The target is the addiction module toxin RelE from Fusobacterium.

Target sequence: MEIRYKNKRIRDICENEKKAIKKYNKIIAEKLIFSIEFLKNSKSLKDVADYNNFRLHELKYERKGQFAIDLGKTTGYRLIIEPVTVNKENEIISYESINIVEIMEVSNHYE

Starting nanobody, numbered sequentially along the chain: EVQLVESGGGLVQPGGSLRLSCAASGFTFDPDYYIGWVRRAPGKGEELVARLYIYDGETSYADSVKGRFTISADISKNTAYLQMNSLRVEDTAVYYCAKLAFLPGSNLYLVLYWGQGTLVTVSS

A model of the two together, with the target as the first chain:
């Protein structure tokens, strides 16, 4: 699927393993790079929702419309993404209709 | 695991009434959640017939059902309802309970979870 980035800083971290290791650590960096490649190779958000290790879930309140995926079950780190919708033909949509996401940040709850 | 289990469907004559129930498990209704009823008629696509925002009880209805259908929830029972009055033949469909995510950037609702559906047949 198509990947967009909120800003240059998050793109640099997500696209450069050495920068990700420096920012976080080797374990988080490897999980992050894997997640980005998984997203790129997915047809839609459906593939992401079906991958149990990500535990894709919606965020609430001020982050409404954003979603989190786990960067490893025990790390406490998450990749925050926002679906980008292109067509507004219906009031409801499915995961299969979402083929563009924007990477918002990498978060550890209180970063 | 998240589950939504619909019940209350059946055969009813035009002008009749039915009440659908949706029991949720694996999550508890949260004020920020949206719950909806989606129907799929034979040979037709999906239609969001009713939507409820848990926090303030704000509702929205499709024009095709406005004034006839009422969505509600009982938070203490973790259950949502659809009261269907003045039923018509064109209301014949499988009705699904759905947990929805609102996407503010597009004003769309993403279906996060579906129930198994309950069949409503309106026929004389």
């Amino acid at each position: 699927m198509e990947i967009r980035y909120k800003n240059k800083r998050i793109r640099d971290i997500c696209e450069n393993e050495k920068k990700a290791i420096k920012k976080y650590n080797k374990i988080i960096a490897e999980k992050l790079i894997f997640s980005i490649e998984f997203l790129k190779n997915s047809k839609s958000l459906k593939d992401v929702a079906d991958y149990n290790n990500f535990r894709l879930h919606e965020l609430k309140y001020e982050r409404k419309g954003q979603f989190a995926i786990d960067l490893g079950k025990t790390t406490g780190y998450r990749l925050i993404i926002e679906p980008v919708t292109v067509n507004k033909e219906n009031e409801i949509i499915s995961y299969e209709s979402i083929n563009i996401v924007e990477i918002m940040e990498v978060s550890n709850h209180y970063e | 695991e998240v589950q939504l289990v619909e019940s209350g469907g059946g055969l009813v004559q035009p002008g009749g009434s039915l009440r659908l129930s949706c029991a949720a498990s694996g999550f508890t209704f949260d004020p920020d959640y949206y719950i909806g009823w989606v129907r799929r008629a034979p040979g037709k696509g999906e239609e969001l017939v009713a939507r409820l925002y848990i926090y303030d009880g704000e509702t929205s209805y499709a024009d095709s059902v406005k004034g006839r259908f009422t969505i509600s929830a009982d938070i203490s029972k973790n259950t949502a309802y659809l009261q269907m009055n003045s039923l018509r033949v064109e209301d014949t469909a499988v009705y699904y309970c759905a947990k929805l995510a609102f996407l503010p950037g597009s004003n769309l609702y993403l279906v996060l979870y579906w129930g198994q559906g309950t069949l409503v047949t309106v026929s004389s």

All structures and binding outcomes described here are computational predictions, and none has been measured.

The first candidate, p.Leu112Tyr, yields a binder predicted to grip the target far less firmly than the starting design, which remains the incumbent. Leu112, in the binder's CDR3, lies against target Glu58 and Phe67. With tyrosine there, the complex cannot be modeled reliably, so the new contacts are unknown. The larger ring may not fit the space that leucine occupies.

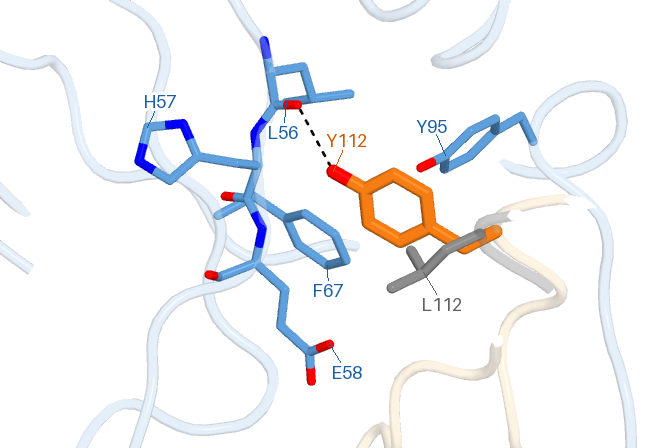
Close-up of p.Leu112Tyr, with the old side chain in gray, the new one in orange, and target residues including Glu58, Phe67 and Tyr95 in blue. The close-ups each come from a single predicted structure, whose polar contacts are dashed; the discussion ignores those that don't recur across predictions.

The modeled complex suggests that p.Pro104Asp loosens binding relative to the incumbent. Pro104 in CDR3 rests against target Lys64, whereas aspartate finds no stable partner, despite a charge that could complement the lysine. Losing both the packing and the backbone restraint of proline plausibly accounts for the decline, and proline stays.

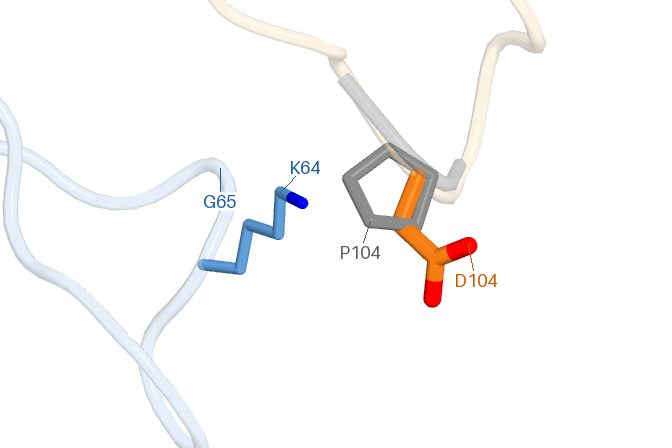
The binder's p.Pro104Asp mutation, shown with target Lys64 and Gly65.

For p.Leu112Ile, the computed binding call is an improvement, and this candidate becomes the incumbent. The CDR3 side chain keeps its contact with target Phe67 but exchanges target Glu58 for Tyr95. Isoleucine has the same size as leucine and branches closer to the backbone, which may settle its hydrophobic surface more comfortably against these aromatic residues.

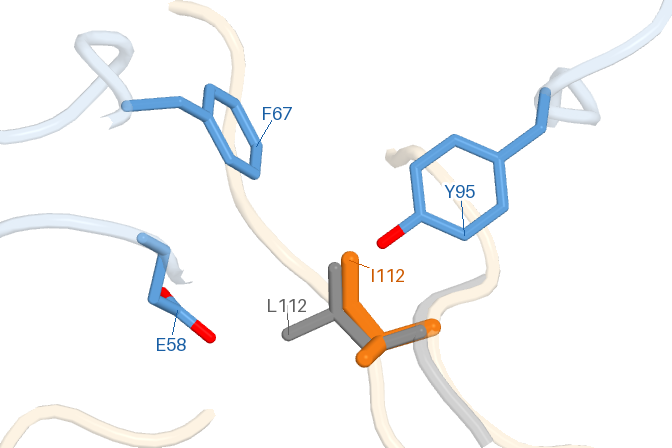
The binder's p.Leu112Ile mutation, shown with target Glu58, Phe67 and Tyr95.

Introducing p.Ser106Asp gives a binder expected to hold the target less firmly than the new incumbent. Ser106 in CDR3 touches target Thr85 and hydrogen-bonds to it, and aspartate does the same, so the contacts do not explain the result. One possibility is the cost of partly burying a charge without a positive partner. Serine is retained.

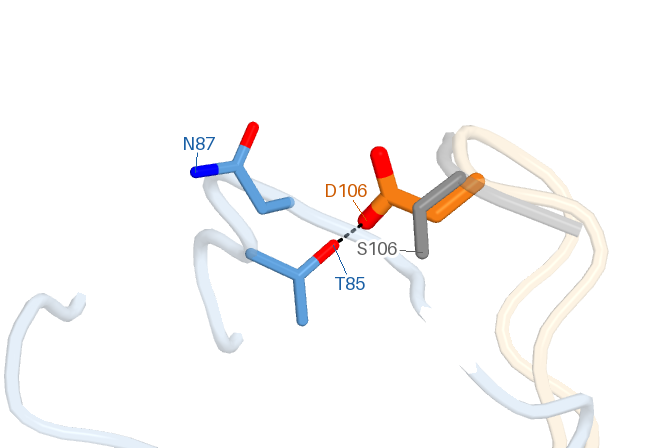
The binder's p.Ser106Asp mutation, shown with target Thr85 and Asn87.

Modeling suggests that p.Tyr109Arg greatly loosens binding, and the incumbent stands. Tyr109 in CDR3 forms main-chain hydrogen bonds with the backbone of target Glu91 and Ile93, while the arginine variant has no dependable placement on the target. Arginine could in principle make the same bonds, so the tyrosine ring may help hold this stretch of CDR3 in the shape needed for pairing.

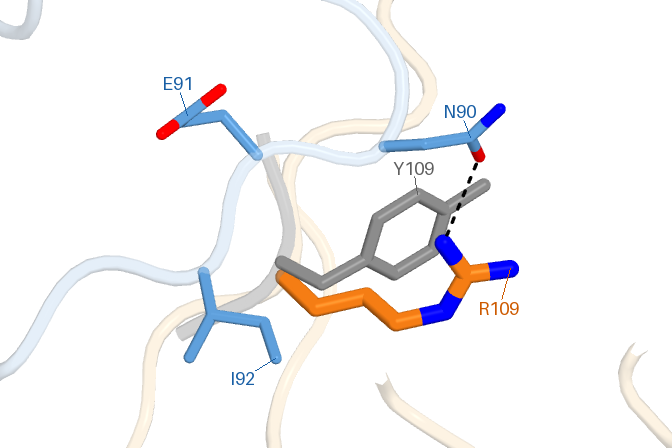
The binder's p.Tyr109Arg mutation, shown with target Asn90, Glu91 and Ile92.

For the CDR3 pair p.Lys99Arg/p.Phe102Asp, predicted binding is weakened relative to the incumbent. Arg99 preserves the salt bridge that lysine makes with target Glu58, and Asp102 keeps phenylalanine's contact with target Lys64 while adding a salt bridge to it. In CDR1, however, Asp30 no longer rests on target Lys60, and Asp32 loses its packing and backbone hydrogen bond with target Tyr61. These losses may outweigh the new charge pair, although neither mutation can be blamed individually. Both are dropped.

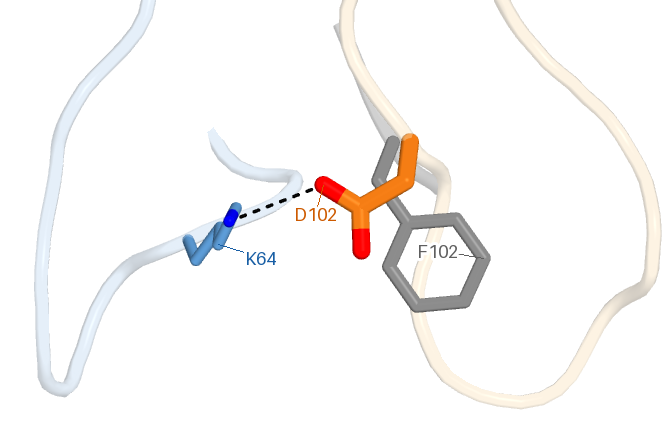
The binder's p.Phe102Asp mutation, shown with target Lys64.

The candidate p.Leu108Tyr is predicted to grip the target less firmly than the incumbent and is set aside. Leu108 in CDR3 contacts target Glu91 and Ile93. Tyrosine keeps these neighbors, extends to target Thr85, Lys88 and Asn90, and hydrogen-bonds to the backbone of target Val86 and Lys88. The broader footprint does not account for the poorer outcome, though fitting a rigid ring against this loop may carry a cost of its own.

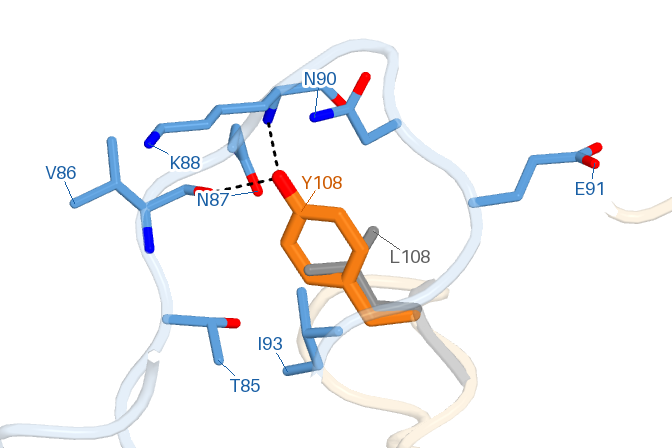
The binder's p.Leu108Tyr mutation, shown with target residues including Thr85, Val86, Lys88, Asn90, Glu91 and Ile93.

The model indicates that p.Tyr53Glu/p.Pro104Tyr sharply loosens binding, so neither mutation is kept. In the incumbent, both positions engage target Lys64, Tyr53 in CDR2 through a hydrogen bond and Pro104 in CDR3 through packing. No trustworthy bound arrangement emerges for the double mutant. Disturbing the surroundings of the lysine is a plausible cause, but the two effects cannot be separated.

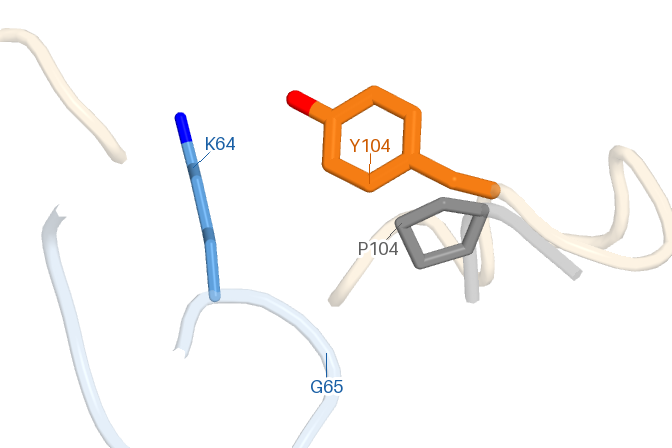
The binder's p.Pro104Tyr mutation, shown with target Lys64 and Gly65.

With p.Tyr53Gly/p.Phe102His, the computed call is much weaker binding than that of the incumbent, which remains in place. Gly53 in CDR2 loses the hydrogen bond to target Lys64, and His102 in CDR3 only grazes the lysine that phenylalanine lies against. Binder Asp32 also loses packing with target Tyr61, and binder Ser106 lets go of target Thr85. New contacts from binder Pro104 to target Gly65 and from binder Leu108 to target Thr85 apparently do not compensate.

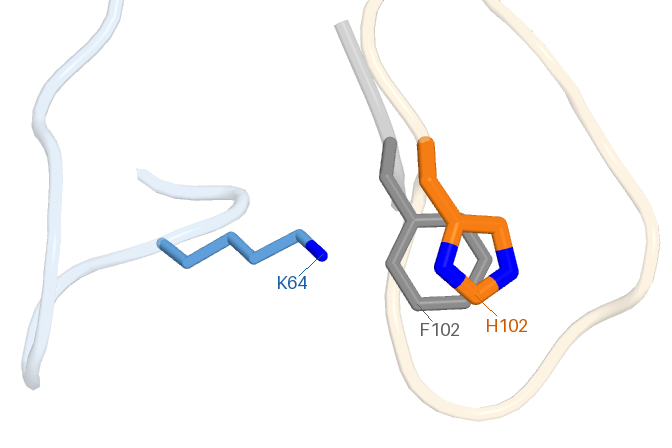
The binder's p.Phe102His mutation, shown with target Lys64.

The single mutation p.Tyr53Ser yields a binder expected to grip far less firmly than the incumbent. Serine retains a hydroxyl but is probably too short to reach target Lys64, and the hydrogen bond from CDR2 disappears. In CDR1, Asp32 gains a salt bridge to target Lys60 but loses its hold on target Tyr61, while Asp30 stops packing against that lysine. Tyr53, which is retained, may therefore help position the neighboring loop as well as make its own bond.

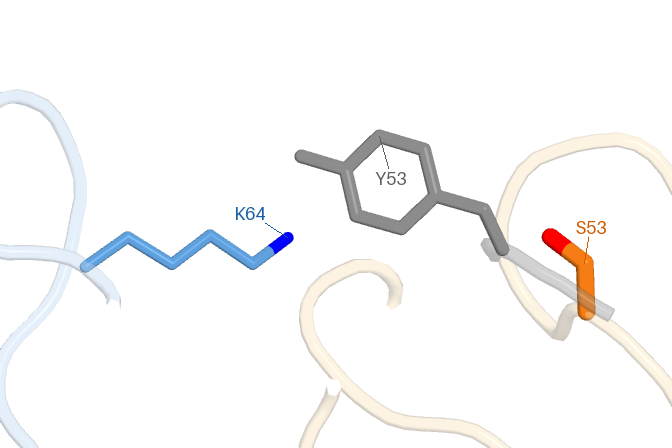
The binder's p.Tyr53Ser mutation, shown with target Lys64.

The modeled complex suggests that p.Leu108Gln tightens binding, and it joins Ile112 in a new incumbent. Where leucine only packs against target Glu91 and Ile93, this CDR3 glutamine hydrogen-bonds to target Thr85 and the backbone of Asn87 and Asn90, while lying against Lys88 and Ile93. A slender, flexible amide seems to suit this polar loop better than either leucine or the bulkier tyrosine. Nearby packing also shifts: binder Leu48 reaches target Glu91, binder Ser106 moves from target Thr85 to Lys88, and binder Val111 comes off target Ile92.

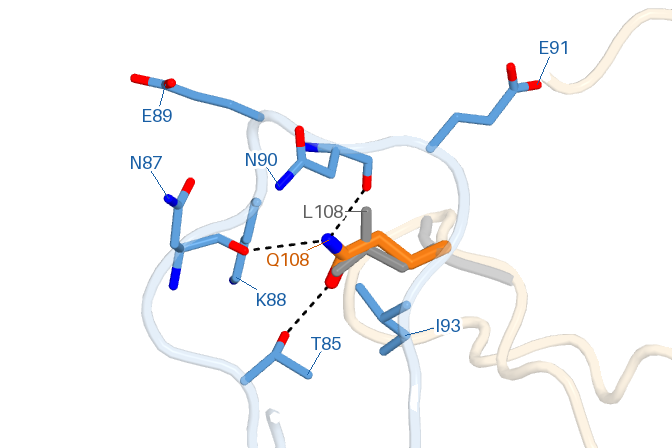
The binder's p.Leu108Gln mutation, shown with target residues including Thr85, Asn87, Lys88, Asn90 and Ile93.

For p.Ala101Ile, predicted binding is greatly weakened relative to the incumbent, and alanine stays. Ala101 in CDR3 sits against target Glu58, and isoleucine additionally reaches target Phe67. Binder Arg51 gains a salt bridge with target Glu91, but binder Asp32 loses its contacts with target Tyr61 and its salt bridge to target Lys64. The added bulk may shift the binder enough to pull CDR1 out of place.

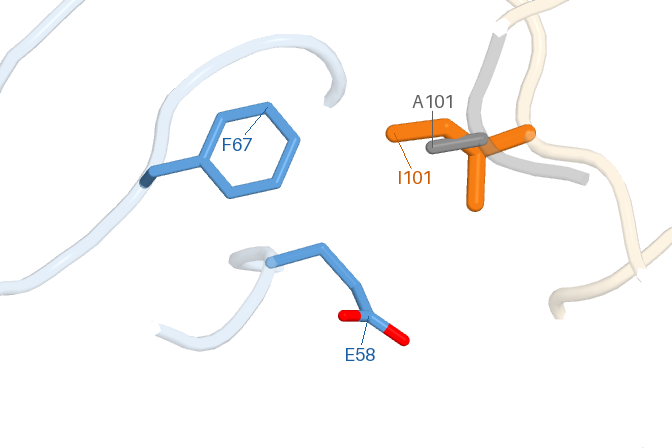
The binder's p.Ala101Ile mutation, shown with target Glu58 and Phe67.

Combining p.Leu100Ile/p.Ile112Leu in CDR3 gives a binder computed to hold the target far less firmly than the incumbent. Position 100 trades a marginal contact with target Glu58 for one with Ile92, and position 112 returns from target Tyr95 to Glu58 while keeping Phe67. Binder Tyr109 and Val111 gain packing on target Glu91 and Ile92, respectively, but target Lys64 loses its contacts with binder Asp32 and Phe102, and binder Ala101 leaves target Glu58. Either mutation could contribute, and neither is carried forward.

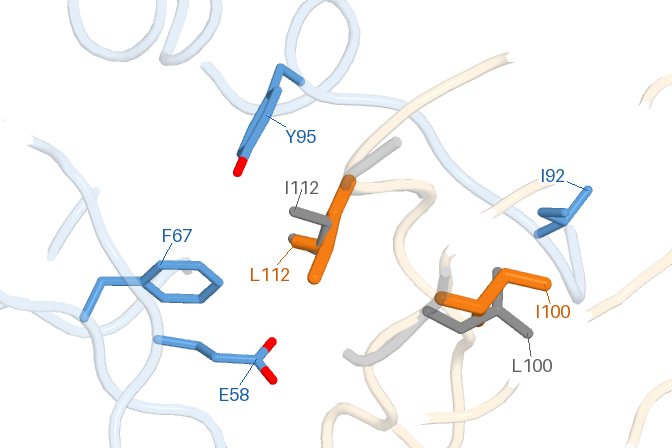
The binder's p.Leu100Ile/p.Ile112Leu mutations, shown with target Glu58, Phe67, Ile92 and Tyr95.

Modeling suggests that p.Tyr33Asp/p.Tyr55Asp tightens binding, and both mutations enter the incumbent. Tyr33 in CDR1 only brushes target Glu58 and Lys60, whereas aspartate forms a salt bridge with the lysine, albeit near the like charge of the glutamate. Position 55 in CDR2 has no persistent target contact before or after, and binder Ile112 loses its contact with target Tyr95. The salt bridge is an attractive explanation, but no candidate separates it from an indirect effect of Asp55.

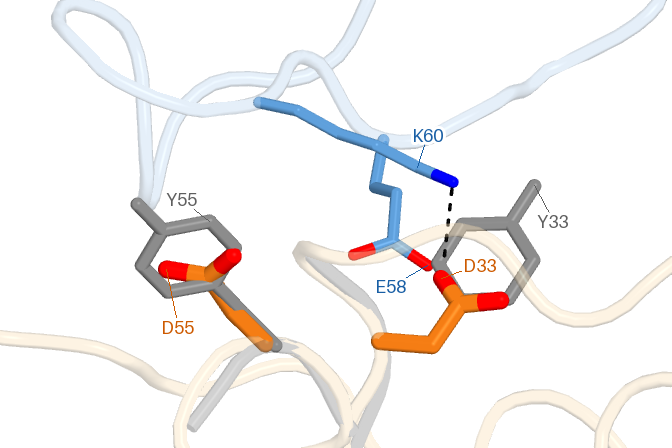
The binder's p.Tyr33Asp/p.Tyr55Asp mutations, shown with target Glu58 and Lys60.

For p.Pro31Gly/p.Ile112Leu, the computed binding call is essentially unchanged, and the incumbent is kept. Position 31 in CDR1 makes only glancing contact with target Tyr61 as either residue, while Leu112 in CDR3 keeps target Phe67 and regains Glu58. Isoleucine may have less advantage now that it no longer reaches target Tyr95, although the two mutations could also offset each other.

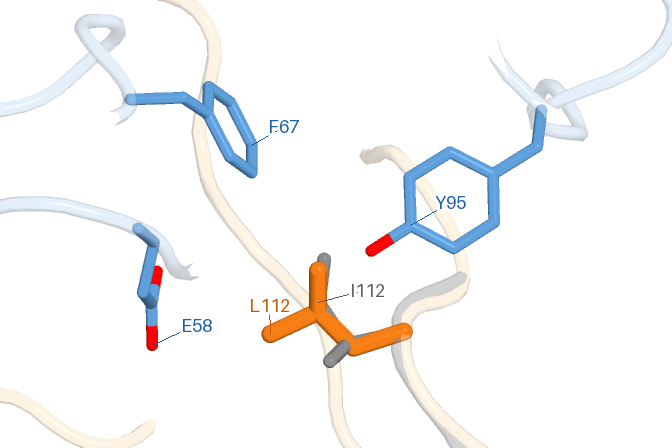
The binder's p.Ile112Leu mutation, shown with target Glu58, Phe67 and Tyr95.

The mutation p.Leu110Asn yields a binder predicted to grip far less firmly than the incumbent and is not adopted. Leu110 in CDR3 nestles among target Phe67, Ile93, Ser94, Tyr95 and Ile98. Asparagine hydrogen-bonds to the backbone of target Ile93 but packs only against that residue and Tyr95. Elsewhere, binder Val111 regains packing with target Ile92, and binder Gln108 loses its bond to the backbone of target Asn90. A polar amide is probably a poor substitute for leucine in this largely hydrophobic patch.

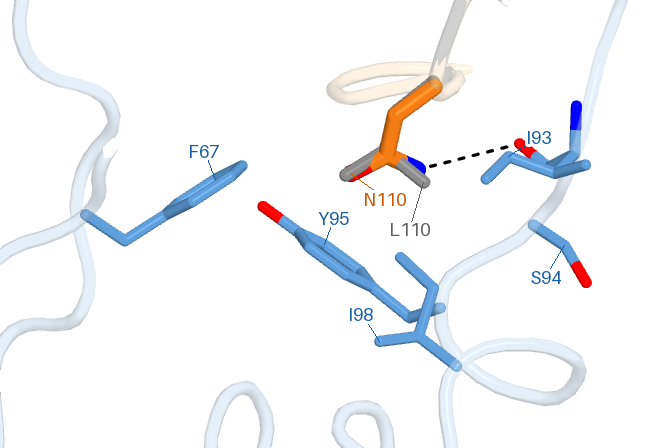
The binder's p.Leu110Asn mutation, shown with target Phe67, Ile93, Ser94, Tyr95 and Ile98.

The best design of the series carries p.Tyr33Asp/p.Tyr55Asp/p.Leu108Gln/p.Leu112Ile. Its predicted binding is far better than that of the starting design, and its interface is modeled with confidence.

Final sequence: EVQLVESGGGLVQPGGSLRLSCAASGFTFDPDDYIGWVRRAPGKGEELVARLYIDDGETSYADSVKGRFTISADISKNTAYLQMNSLRVEDTAVYYCAKLAFLPGSNQYLVIYWGQGTLVTVSS

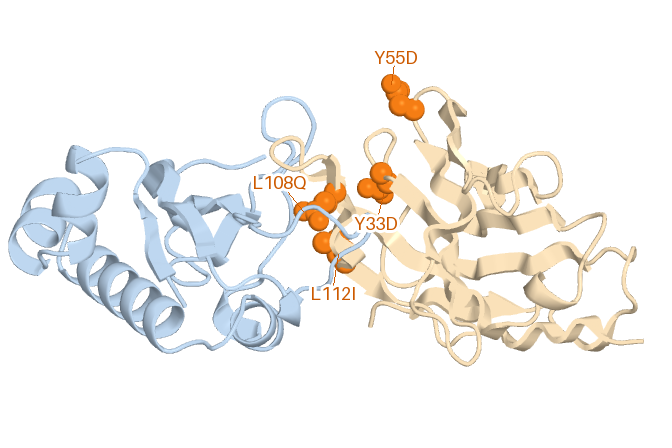
The whole final complex, with the target in pale blue, the binder in pale orange, and side chains that differ from the start as orange spheres.

Against this target, the predictions favor a CDR3 that pairs its backbone with target Glu91 and Ile93, here through Tyr109 and Val111, and presents aliphatic side chains to the adjacent hydrophobic surface. Binder Leu110 covers the patch around target Phe67, Ile93, Tyr95 and Ile98, and position 112 suits isoleucine, with leucine tolerated in some settings. Along the target loop from Thr85 to Asn90, they favor neutral hydrogen-bonding residues of modest size, as in binder Ser106 and Gln108.

On the charged side of the site, the favored binder sets Lys99 against target Glu58 and an acidic CDR1, with Asp30, Asp32 and Asp33, against target Lys60 and Lys64, although Asp33 is supported only together with Asp55. It also keeps Tyr53, Phe102 and Pro104 around target Lys64. Tyr53 is not among the final modeled contacts, but every candidate that replaces it fares far worse, and Phe102 is varied only alongside other mutations.

The predictions disfavor extra bulk at binder positions 101, 108 and 112, aspartate at 104 or 106, arginine at 109, and a polar residue such as asparagine at 110. They also caution against judging a mutation by its added contacts alone, particularly when binder Asp32 loses its hold on target Tyr61 in exchange.